Student: The target is a DUF211 domain-containing protein from Thermoproteaceae: MVGLRRVVLDVDVPSSISTVELADKLGRVSGVKAVNITVTDTDVEVLGLVIVIEGDNIDYNGVKGVIEDLGGAIRSVDQVIVGEYILEINPQLLKEK

The starting antibody Fv, with heavy (HC) and light (LC) chains each numbered sequentially, is: VH: EVQLQQSGVELVRAGSSVKMSCKASGYTDTDYAMNWVKQRPGQGLEWIGYNIIDNGDATYNEKFKGKTTLTVDKSSNTAYMQLRSLTSEDSAVYFCARLPNAKRPRRFDYWGQGTTLTVSS VL: DIQMTQIPSSLSASLGDRVSISCRASQDVNNYLNWYQQKPDGTIKLLIYFAKNLRSGVPSRFSGSGSGTDYSLTISNLEQEDIATYFCQQYSSLPLTFGGGTKLEIK

Modelled complex:
Amino acid sequence: MVGLRRVVLDVDVPSSISTVELADKLGRVSGVKAVNITVTDTDVEVLGLVIVIEGDNIDYNGVKGVIEDLGGAIRSVDQVIVGEYILEINPQLLKEK
Amino acid sequence: EVQLQQSGVELVRAGSSVKMSCKASGYTDTDYAMNWVKQRPGQGLEWIGYNIIDNGDATYNEKFKGKTTLTVDKSSNTAYMQLRSLTSEDSAVYFCARLPNAKRPRRFDYWGQGTTLTVSS
Amino acid sequence: DIQMTQIPSSLSASLGDRVSISCRASQDVNNYLNWYQQKPDGTIKLLIYFAKNLRSGVPSRFSGSGSGTDYSLTISNLEQEDIATYFCQQYSSLPLTFGGGTKLEIK
Repeated sequence: MVGLRRVVLDVDVPSSISTVELADKLGRVSGVKAVNITVTDTDVEVLGLVIVIEGDNIDYNGVKGVIEDLGGAIRSVDQVIVGEYILEINPQLLKEK
Repeated sequence: EVQLQQSGVELVRAGSSVKMSCKASGYTDTDYAMNWVKQRPGQGLEWIGYNIIDNGDATYNEKFKGKTTLTVDKSSNTAYMQLRSLTSEDSAVYFCARLPNAKRPRRFDYWGQGTTLTVSS
Repeated sequence: DIQMTQIPSSLSASLGDRVSISCRASQDVNNYLNWYQQKPDGTIKLLIYFAKNLRSGVPSRFSGSGSGTDYSLTISNLEQEDIATYFCQQYSSLPLTFGGGTKLEIK
């Protein structure tokens, strides 16, 4: 079986949400080994986040559930890596926007 | 504490044009889009389009492209909507509504009080 | 275009009641679903964003729920000031679209 190794999400959450709590809850999802949450934009009521999750056979629906249960919404899935290892591509290909 | 102040009631003849305004106050940030919404009497809400305040770029609902022109005066934080070739179908209340963070639309956080347009034959 | 179907179109209830308003989208809107209140004088304000988050200053008797294509607004312990028309709105894709509205009356 081929499993999810990394997912990169563009997410909006209420600004009242603790990003530390969100990271902790995401880290408890099946298959998740590491979580990085970076705040990329703000307004008075909303934080825009980039969330990078790495692991082994990550339960994506569990990840989505944690985000939505805390009042968040996933704007887009910006990267998906599946397989036995993380296949990185040439960073130059990603720099074009 | 943002306030959106719209221009006053309009009574106009069929076939003419009208231009209404929406002035934002209570902050200095111009990173938002001003949206326009139509409501005919006793009816629901219909999205017309928006301007990005920083650069004036307009995006239209296809249904309104031939009917409307949306413009901005960034220095006064004022958005304008012009309606042309007016008919009785254009009689409605028109609201402006703000989308903060124009690059990441999320919700209309503030609404103007509405401008009532009545088109007479 | 994403069609938003709102049920019921009108609703009559008593003070203290609990009511729910349904909003269905023709496709998944990924919790990019807002609720607005229009008072009888015509003024409109945001109640709920991202399907379930109350705007600051909105009474806790308002709540939002749902996901995917099916969403609802619940008002518990109805008060006189809740007389209004309620609209759902999606912003998952352009054109932005609204439900047809639910006019709430209190008897």

Tutor: All structures and binding changes here are computed predictions rather than measurements.

Student: The first trial combines HC Leu99Asn and LC Ser92Tyr, where neither original residue steadily contacts the target. Before I order it, does it hurt binding?

Tutor: No, it is predicted to help, and becomes the running best. HC Asn99 still makes no steady contact, but LC Tyr92 grazes target Ile74 and Arg75, and LC Asn30 gains a hydrogen bond to the Ile74 backbone. The larger ring may extend the interface, though neither substitution can claim sole credit.

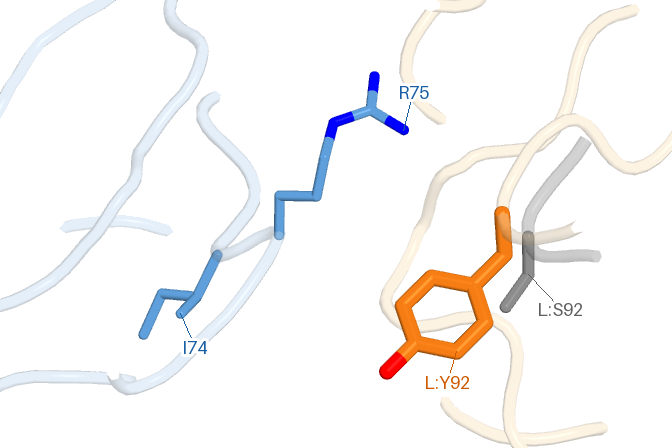
LC Ser92Tyr beside target Ile74 and Arg75, with the old side chain gray, the new one orange and target residues blue. Here and below, any dashes link polar atoms that lie close in one sampled model; the text goes by what most predictions agree on, which may be fewer bonds.

Student: HC Arg104 forms salt bridges with target Asp10 and Asp12, HC Pro105's backbone hydrogen-bonds to target Arg75, and HC Arg106 pairs with target Asp12, Asp41 and Asp43. What do HC Arg104Phe, Pro105His and Arg106Leu do to the complex's strength?

Tutor: They greatly weaken it in the prediction, leaving no reliable binding arrangement. Hydrophobic side chains probably cannot replace two positive charges among so many aspartates.

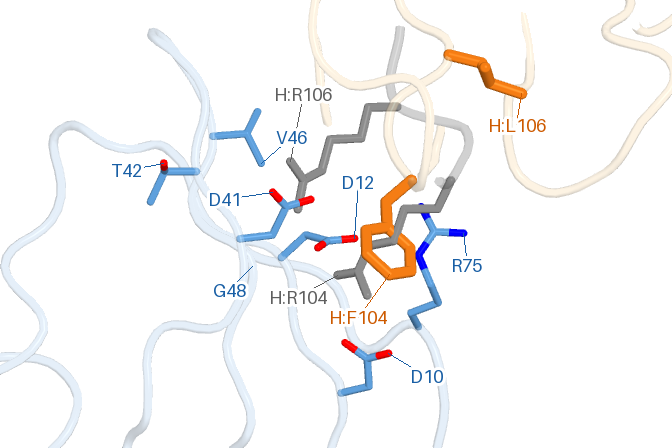
HC Arg104Phe and Arg106Leu near target Asp10, Asp12, Asp41 and Arg75.

Student: HC Arg107 pairs with target Asp43 and Glu45. LC Asn53 rests against target Pro14 and hydrogen-bonds to the Gly71 backbone. Is HC Arg107Ile with LC Asn53Gly and Tyr92Phe stronger or weaker than the running best?

Tutor: Much weaker, by prediction, and its placement is uncertain. Isoleucine cannot form salt bridges and glycine has no side chain to bond with, so either could be responsible.

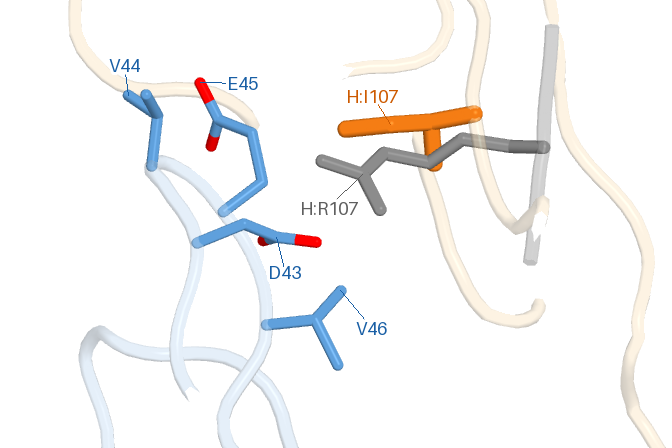
HC Arg107Ile near target Asp43 and Glu45.

Student: What is the expected outcome of HC Pro105Ala with LC Asn30Asp, whose original residues hydrogen-bond to target Arg75 and Ile74, respectively?

Tutor: Probably diminished binding. HC Ala105 keeps the backbone bond, while LC Asp30 trades its bond for a salt bridge with target Lys64. That may be a poor exchange, or the heavy-chain loop may miss proline's rigidity.

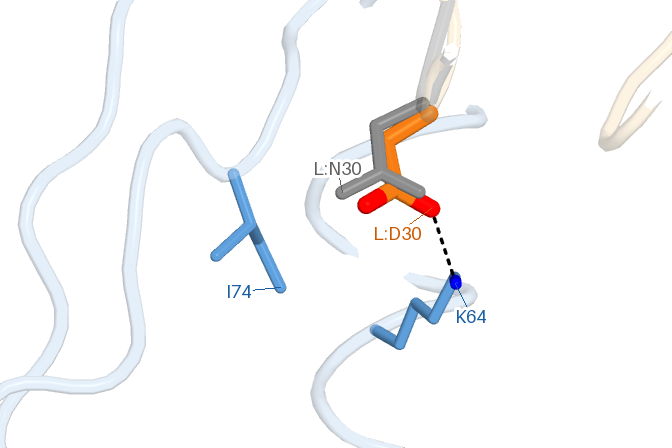
LC Asn30Asp with target Lys64 and Ile74.

Student: HC Asn101 hydrogen-bonds to target Asp41, and LC Ser93 has no steady partner. What's the outcome of HC Asn101Ser with LC Ser93Gly?

Tutor: No meaningful predicted shift, so the running best stays. HC Ser101 loses the bond and lies against target Asp43, while LC Gly93 stays out of contact. The bond appears dispensable, or new contacts offset its loss.

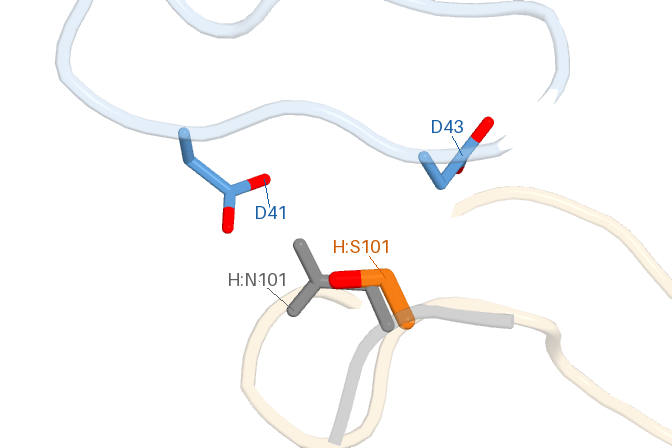
HC Asn101Ser with target Asp41 and Asp43.

Student: LC Asn31 skims target Glu68, Gly72 and Ala73. LC Tyr32 hydrogen-bonds to target Asp12 and the Ala73 and Arg75 backbones, and lies along Ala73, Ile74 and Arg75. Would LC Asn31Tyr and Tyr32Met, with HC Arg104Lys, hurt binding?

Tutor: Yes, predicted binding suffers badly. LC Tyr31 gains a hydrogen bond to target Glu68, but LC Met32 retains only contact with Arg75. HC Lys104 pairs with target Asp10 and Asp41, giving up Asp12. Since the charge survives, the lost tyrosine network is a plausible cause.

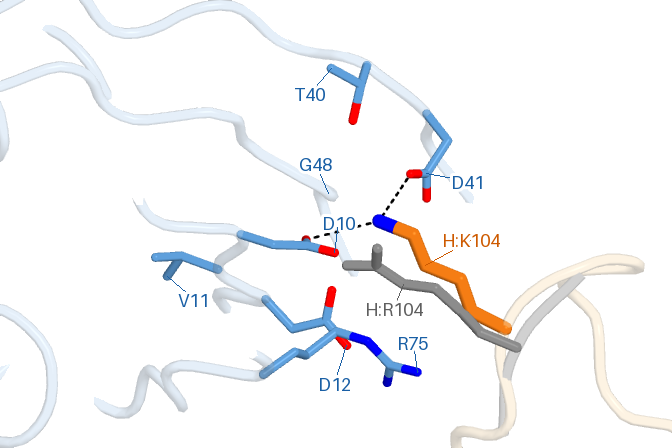
HC Arg104Lys among target Asp10, Asp12, Asp41 and Arg75.

Student: What do HC Arg104Gln and Pro105Tyr do to the complex, given the arginine's salt bridges and the proline's backbone bond?

Tutor: They sharply weaken predicted binding, and no dependable fit emerges. Glutamine is polar but uncharged, so it probably serves the aspartates poorly. Tyrosine may also distort the loop.

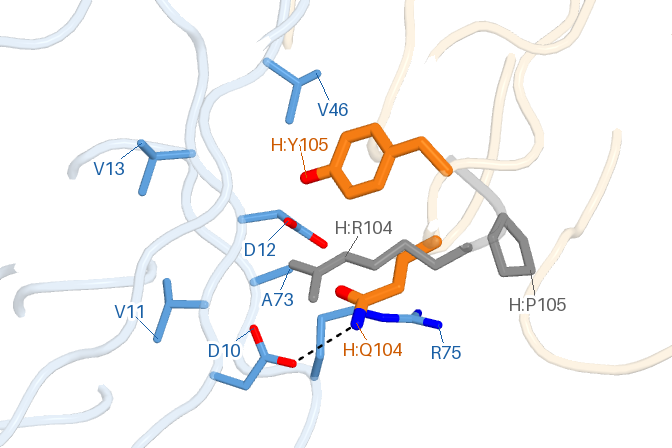
HC Arg104Gln and Pro105Tyr near target Asp10, Asp12 and Arg75.

Student: LC Asn53Gln lengthens the residue bonded to target Gly71, and LC Tyr92Ser removes the ring near Ile74 and Arg75. Stronger or weaker than the running best?

Tutor: Far weaker, as modelled. LC Gln53 still meets target Pro14 but loses the Gly71 bond, LC Ser92 makes no steady contact, and LC Lys52 loses its bond to the target's Glu68 backbone. One extra methylene may misplace the amide, though undoing the earlier tyrosine could contribute.

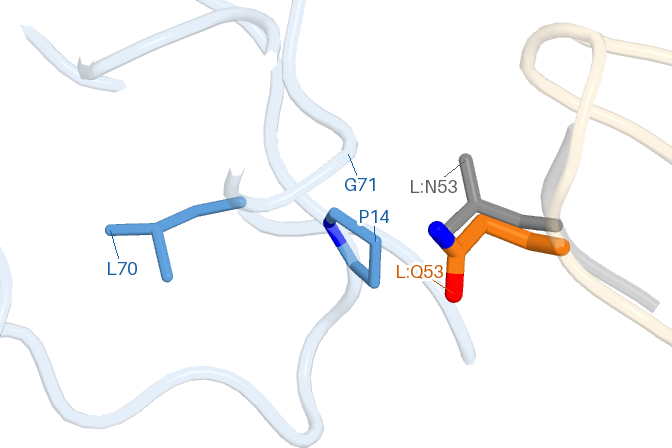
LC Asn53Gln with target Pro14 and Gly71.

Student: What should I expect from LC Asn53Phe with Ser56Lys? The asparagine meets target Pro14 and Gly71, while the serine only brushes Glu45.

Tutor: Probably greatly diminished binding, with no trustworthy structure. Phenylalanine cannot donate the side-chain bond to Gly71 and may be too bulky. The lysine's share is unknown.

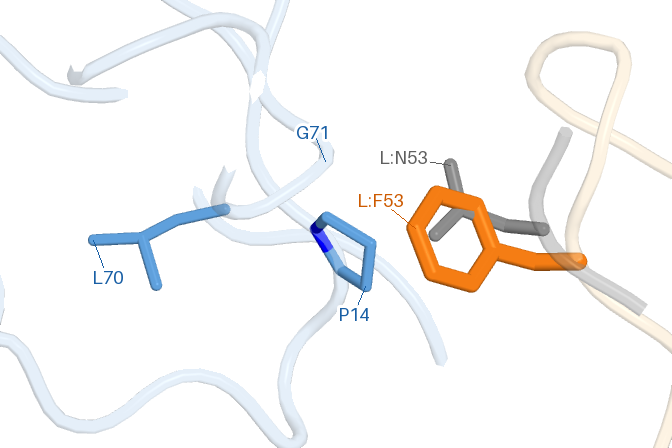
LC Asn53Phe near target Pro14, Leu70 and Gly71.

Student: What's the outcome of HC Arg104Tyr with Arg106Leu, replacing two arginines that face the target's aspartates while keeping the proline between them?

Tutor: A large predicted reduction, without a convincing docked position. Keeping proline does not rescue the loop, which points to the arginines themselves. A tyrosine hydroxyl seems no substitute for charge.

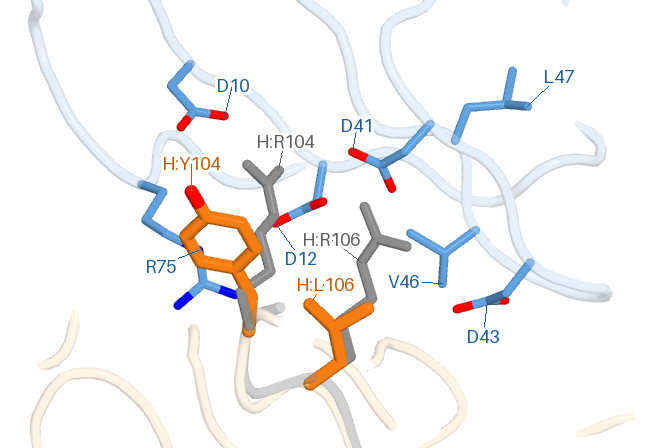
HC Arg104Tyr and Arg106Leu, laid onto the earlier design's pose, near target Asp10, Asp12, Asp41 and Asp43.

Student: LC Lys52 hydrogen-bonds to the target's Glu68 backbone, while HC Pro105 and LC Tyr92 both meet Arg75. Do HC Pro105Leu, LC Lys52Asn and LC Tyr92Asn hurt binding?

Tutor: Yes, severely, in the prediction. HC Leu105 keeps its backbone bond, but LC Asn52 only grazes target Gly71, LC Asn92 has no steady partner, and LC Asn30 loses its Ile74 bond. Asparagine may be too short at both light-chain sites.

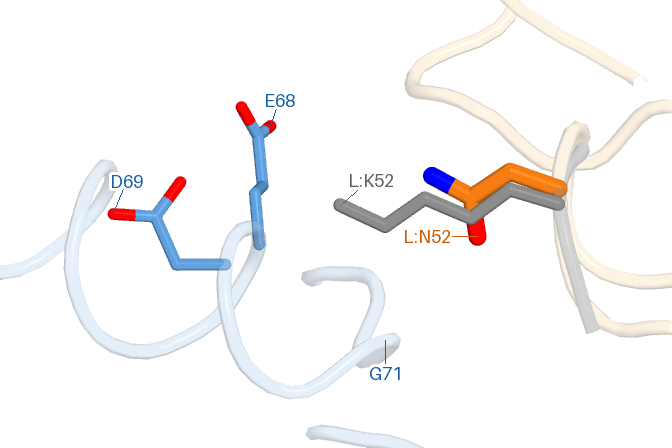
LC Lys52Asn near target Glu68, Asp69 and Gly71.

Student: LC Phe50 sits against target Asp12 and Val46, and HC Arg104 also reaches Asp12. What do HC Arg104Glu and LC Phe50Tyr do to the complex?

Tutor: They weaken predicted binding greatly, leaving its geometry unresolved. Glutamate would put negative charge beside target Asp10 and Asp12, so repulsion is likely. That prevents judging the added hydroxyl.

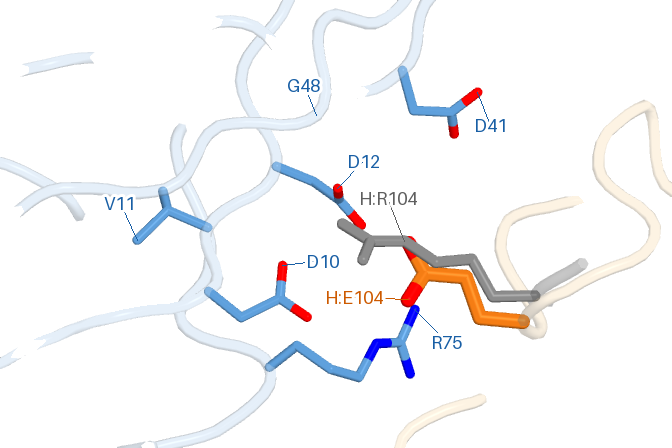
HC Arg104Glu near target Asp10, Asp12 and Asp41.

Student: HC Arg104Pro and LC Tyr32Arg replace two partners of target Asp12. Is that stronger or weaker than the running best?

Tutor: Much weaker in the model, with no credible placement. Proline removes a charge and constrains the backbone. The new arginine probably cannot reproduce the ring's fit, and could repel target Arg75.

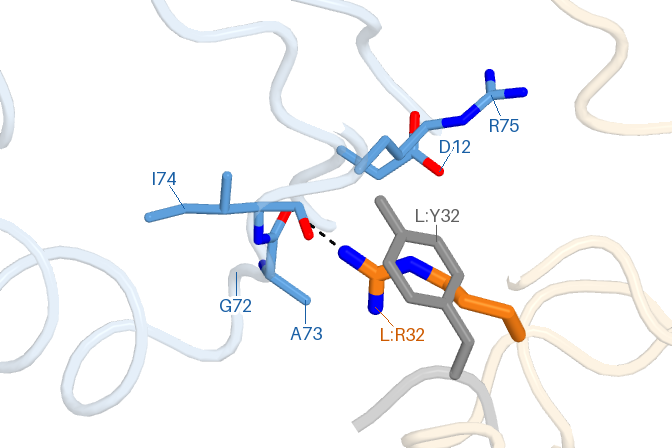
LC Tyr32Arg near target Asp12, Ala73, Ile74 and Arg75.

Student: What is expected from LC Asn30Tyr, Tyr32Phe and Asn53Gly? All three original residues hydrogen-bond to the target's backbone between Gly71 and Arg75.

Tutor: Probably far poorer binding, and the complex cannot be modelled with confidence. Phenylalanine keeps the ring but lacks the hydroxyl, and both asparagine amides disappear. Together, these changes likely strip away several well-placed hydrogen bonds.

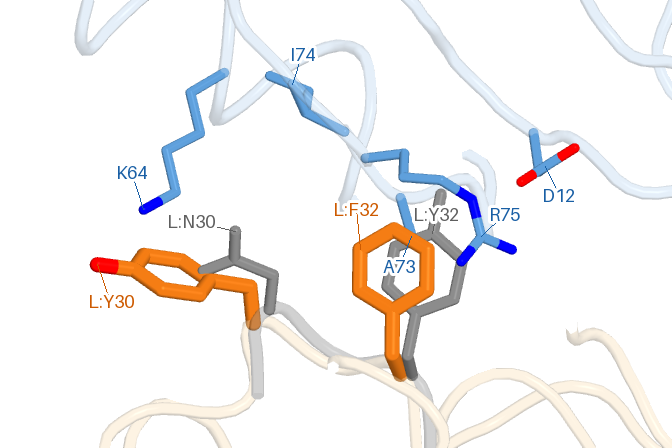
LC Tyr32Phe and Asn30Tyr, laid onto the earlier design's pose, near target Asp12, Lys64, Ile74 and Arg75.

Student: What's the outcome of HC Asn101Ser, replacing the residue bonded to target Asp41, with LC Ser93Thr at a site without steady contact?

Tutor: No meaningful predicted shift, so neither is kept. HC Ser101 lightly touches target Asp41 and Asp43, and LC Thr93 finds no steady partner. Both sites again seem tolerant of small residues.

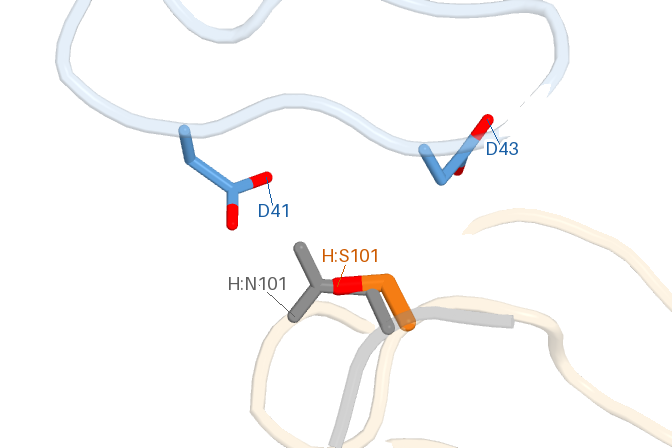
HC Asn101Ser beside target Asp41 and Asp43.

Student: LC Arg55 forms a salt bridge with target Glu45, LC Tyr91 skims Arg75, and LC Ser93 has no steady contact. Would LC Arg55His, Tyr91Val and Ser93Gly hurt binding?

Tutor: No, predicted binding improves greatly, making this the running best. LC His55 hydrogen-bonds to and nestles against target Glu45, which also gains a bond from LC Ser56's backbone. LC Val91's backbone bonds to target Arg75, while LC Gly93 remains out of contact. Smaller side chains may let these loops settle closer. Ser93Gly appeared in a neutral pair earlier, hinting that the other two matter more, but none is isolated.

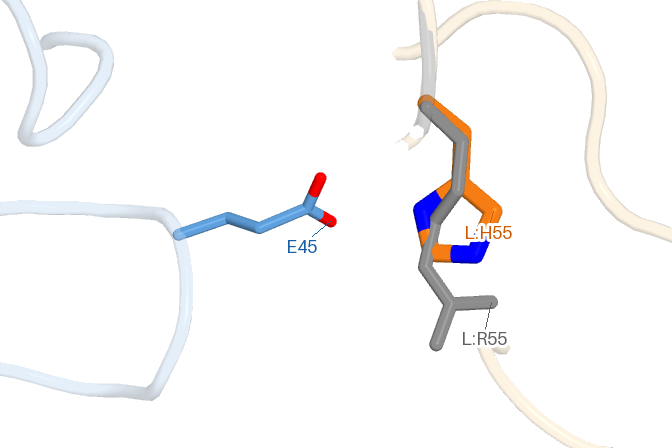
LC Arg55His with target Glu45.

Student: Which design is best overall?

Tutor: That one, carrying HC Leu99Asn and LC Arg55His, Tyr91Val, Ser92Tyr and Ser93Gly. It is predicted to bind far better than the start, with a confidently modelled interface: VH: EVQLQQSGVELVRAGSSVKMSCKASGYTDTDYAMNWVKQRPGQGLEWIGYNIIDNGDATYNEKFKGKTTLTVDKSSNTAYMQLRSLTSEDSAVYFCARNPNAKRPRRFDYWGQGTTLTVSS VL: DIQMTQIPSSLSASLGDRVSISCRASQDVNNYLNWYQQKPDGTIKLLIYFAKNLHSGVPSRFSGSGSGTDYSLTISNLEQEDIATYFCQQVYGLPLTFGGGTKLEIK

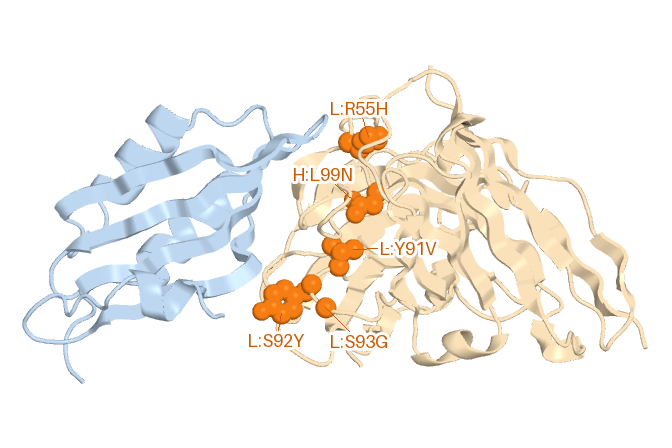
The final complex, with the target pale blue, the binder pale orange and side chains that differ from the start as orange spheres.

Student: What does this target want from a binder?

Tutor: The predictions favor arginines at HC 104, 106 and 107, facing the target's acidic Asp10, Asp12, Asp41, Asp43 and Glu45, with proline at HC 105. They also favor precise hydrogen bonding to the target's backbone from Glu68 to Arg75, through LC Asn30, Tyr32, Lys52 and Asn53, with Tyr32 also bonding to Asp12 and LC Phe50 covering Val46.

The computed gains come around this core, in combinations that include histidine at LC 55, valine at LC 91 and tyrosine at LC 92. HC 101 and LC 93 appear to accept small residues. Avoid neutralizing or reversing the heavy-chain charges, replacing LC Tyr32, or resizing LC Asn53, bearing in mind that every trial changes several residues, so each position's role is an inference.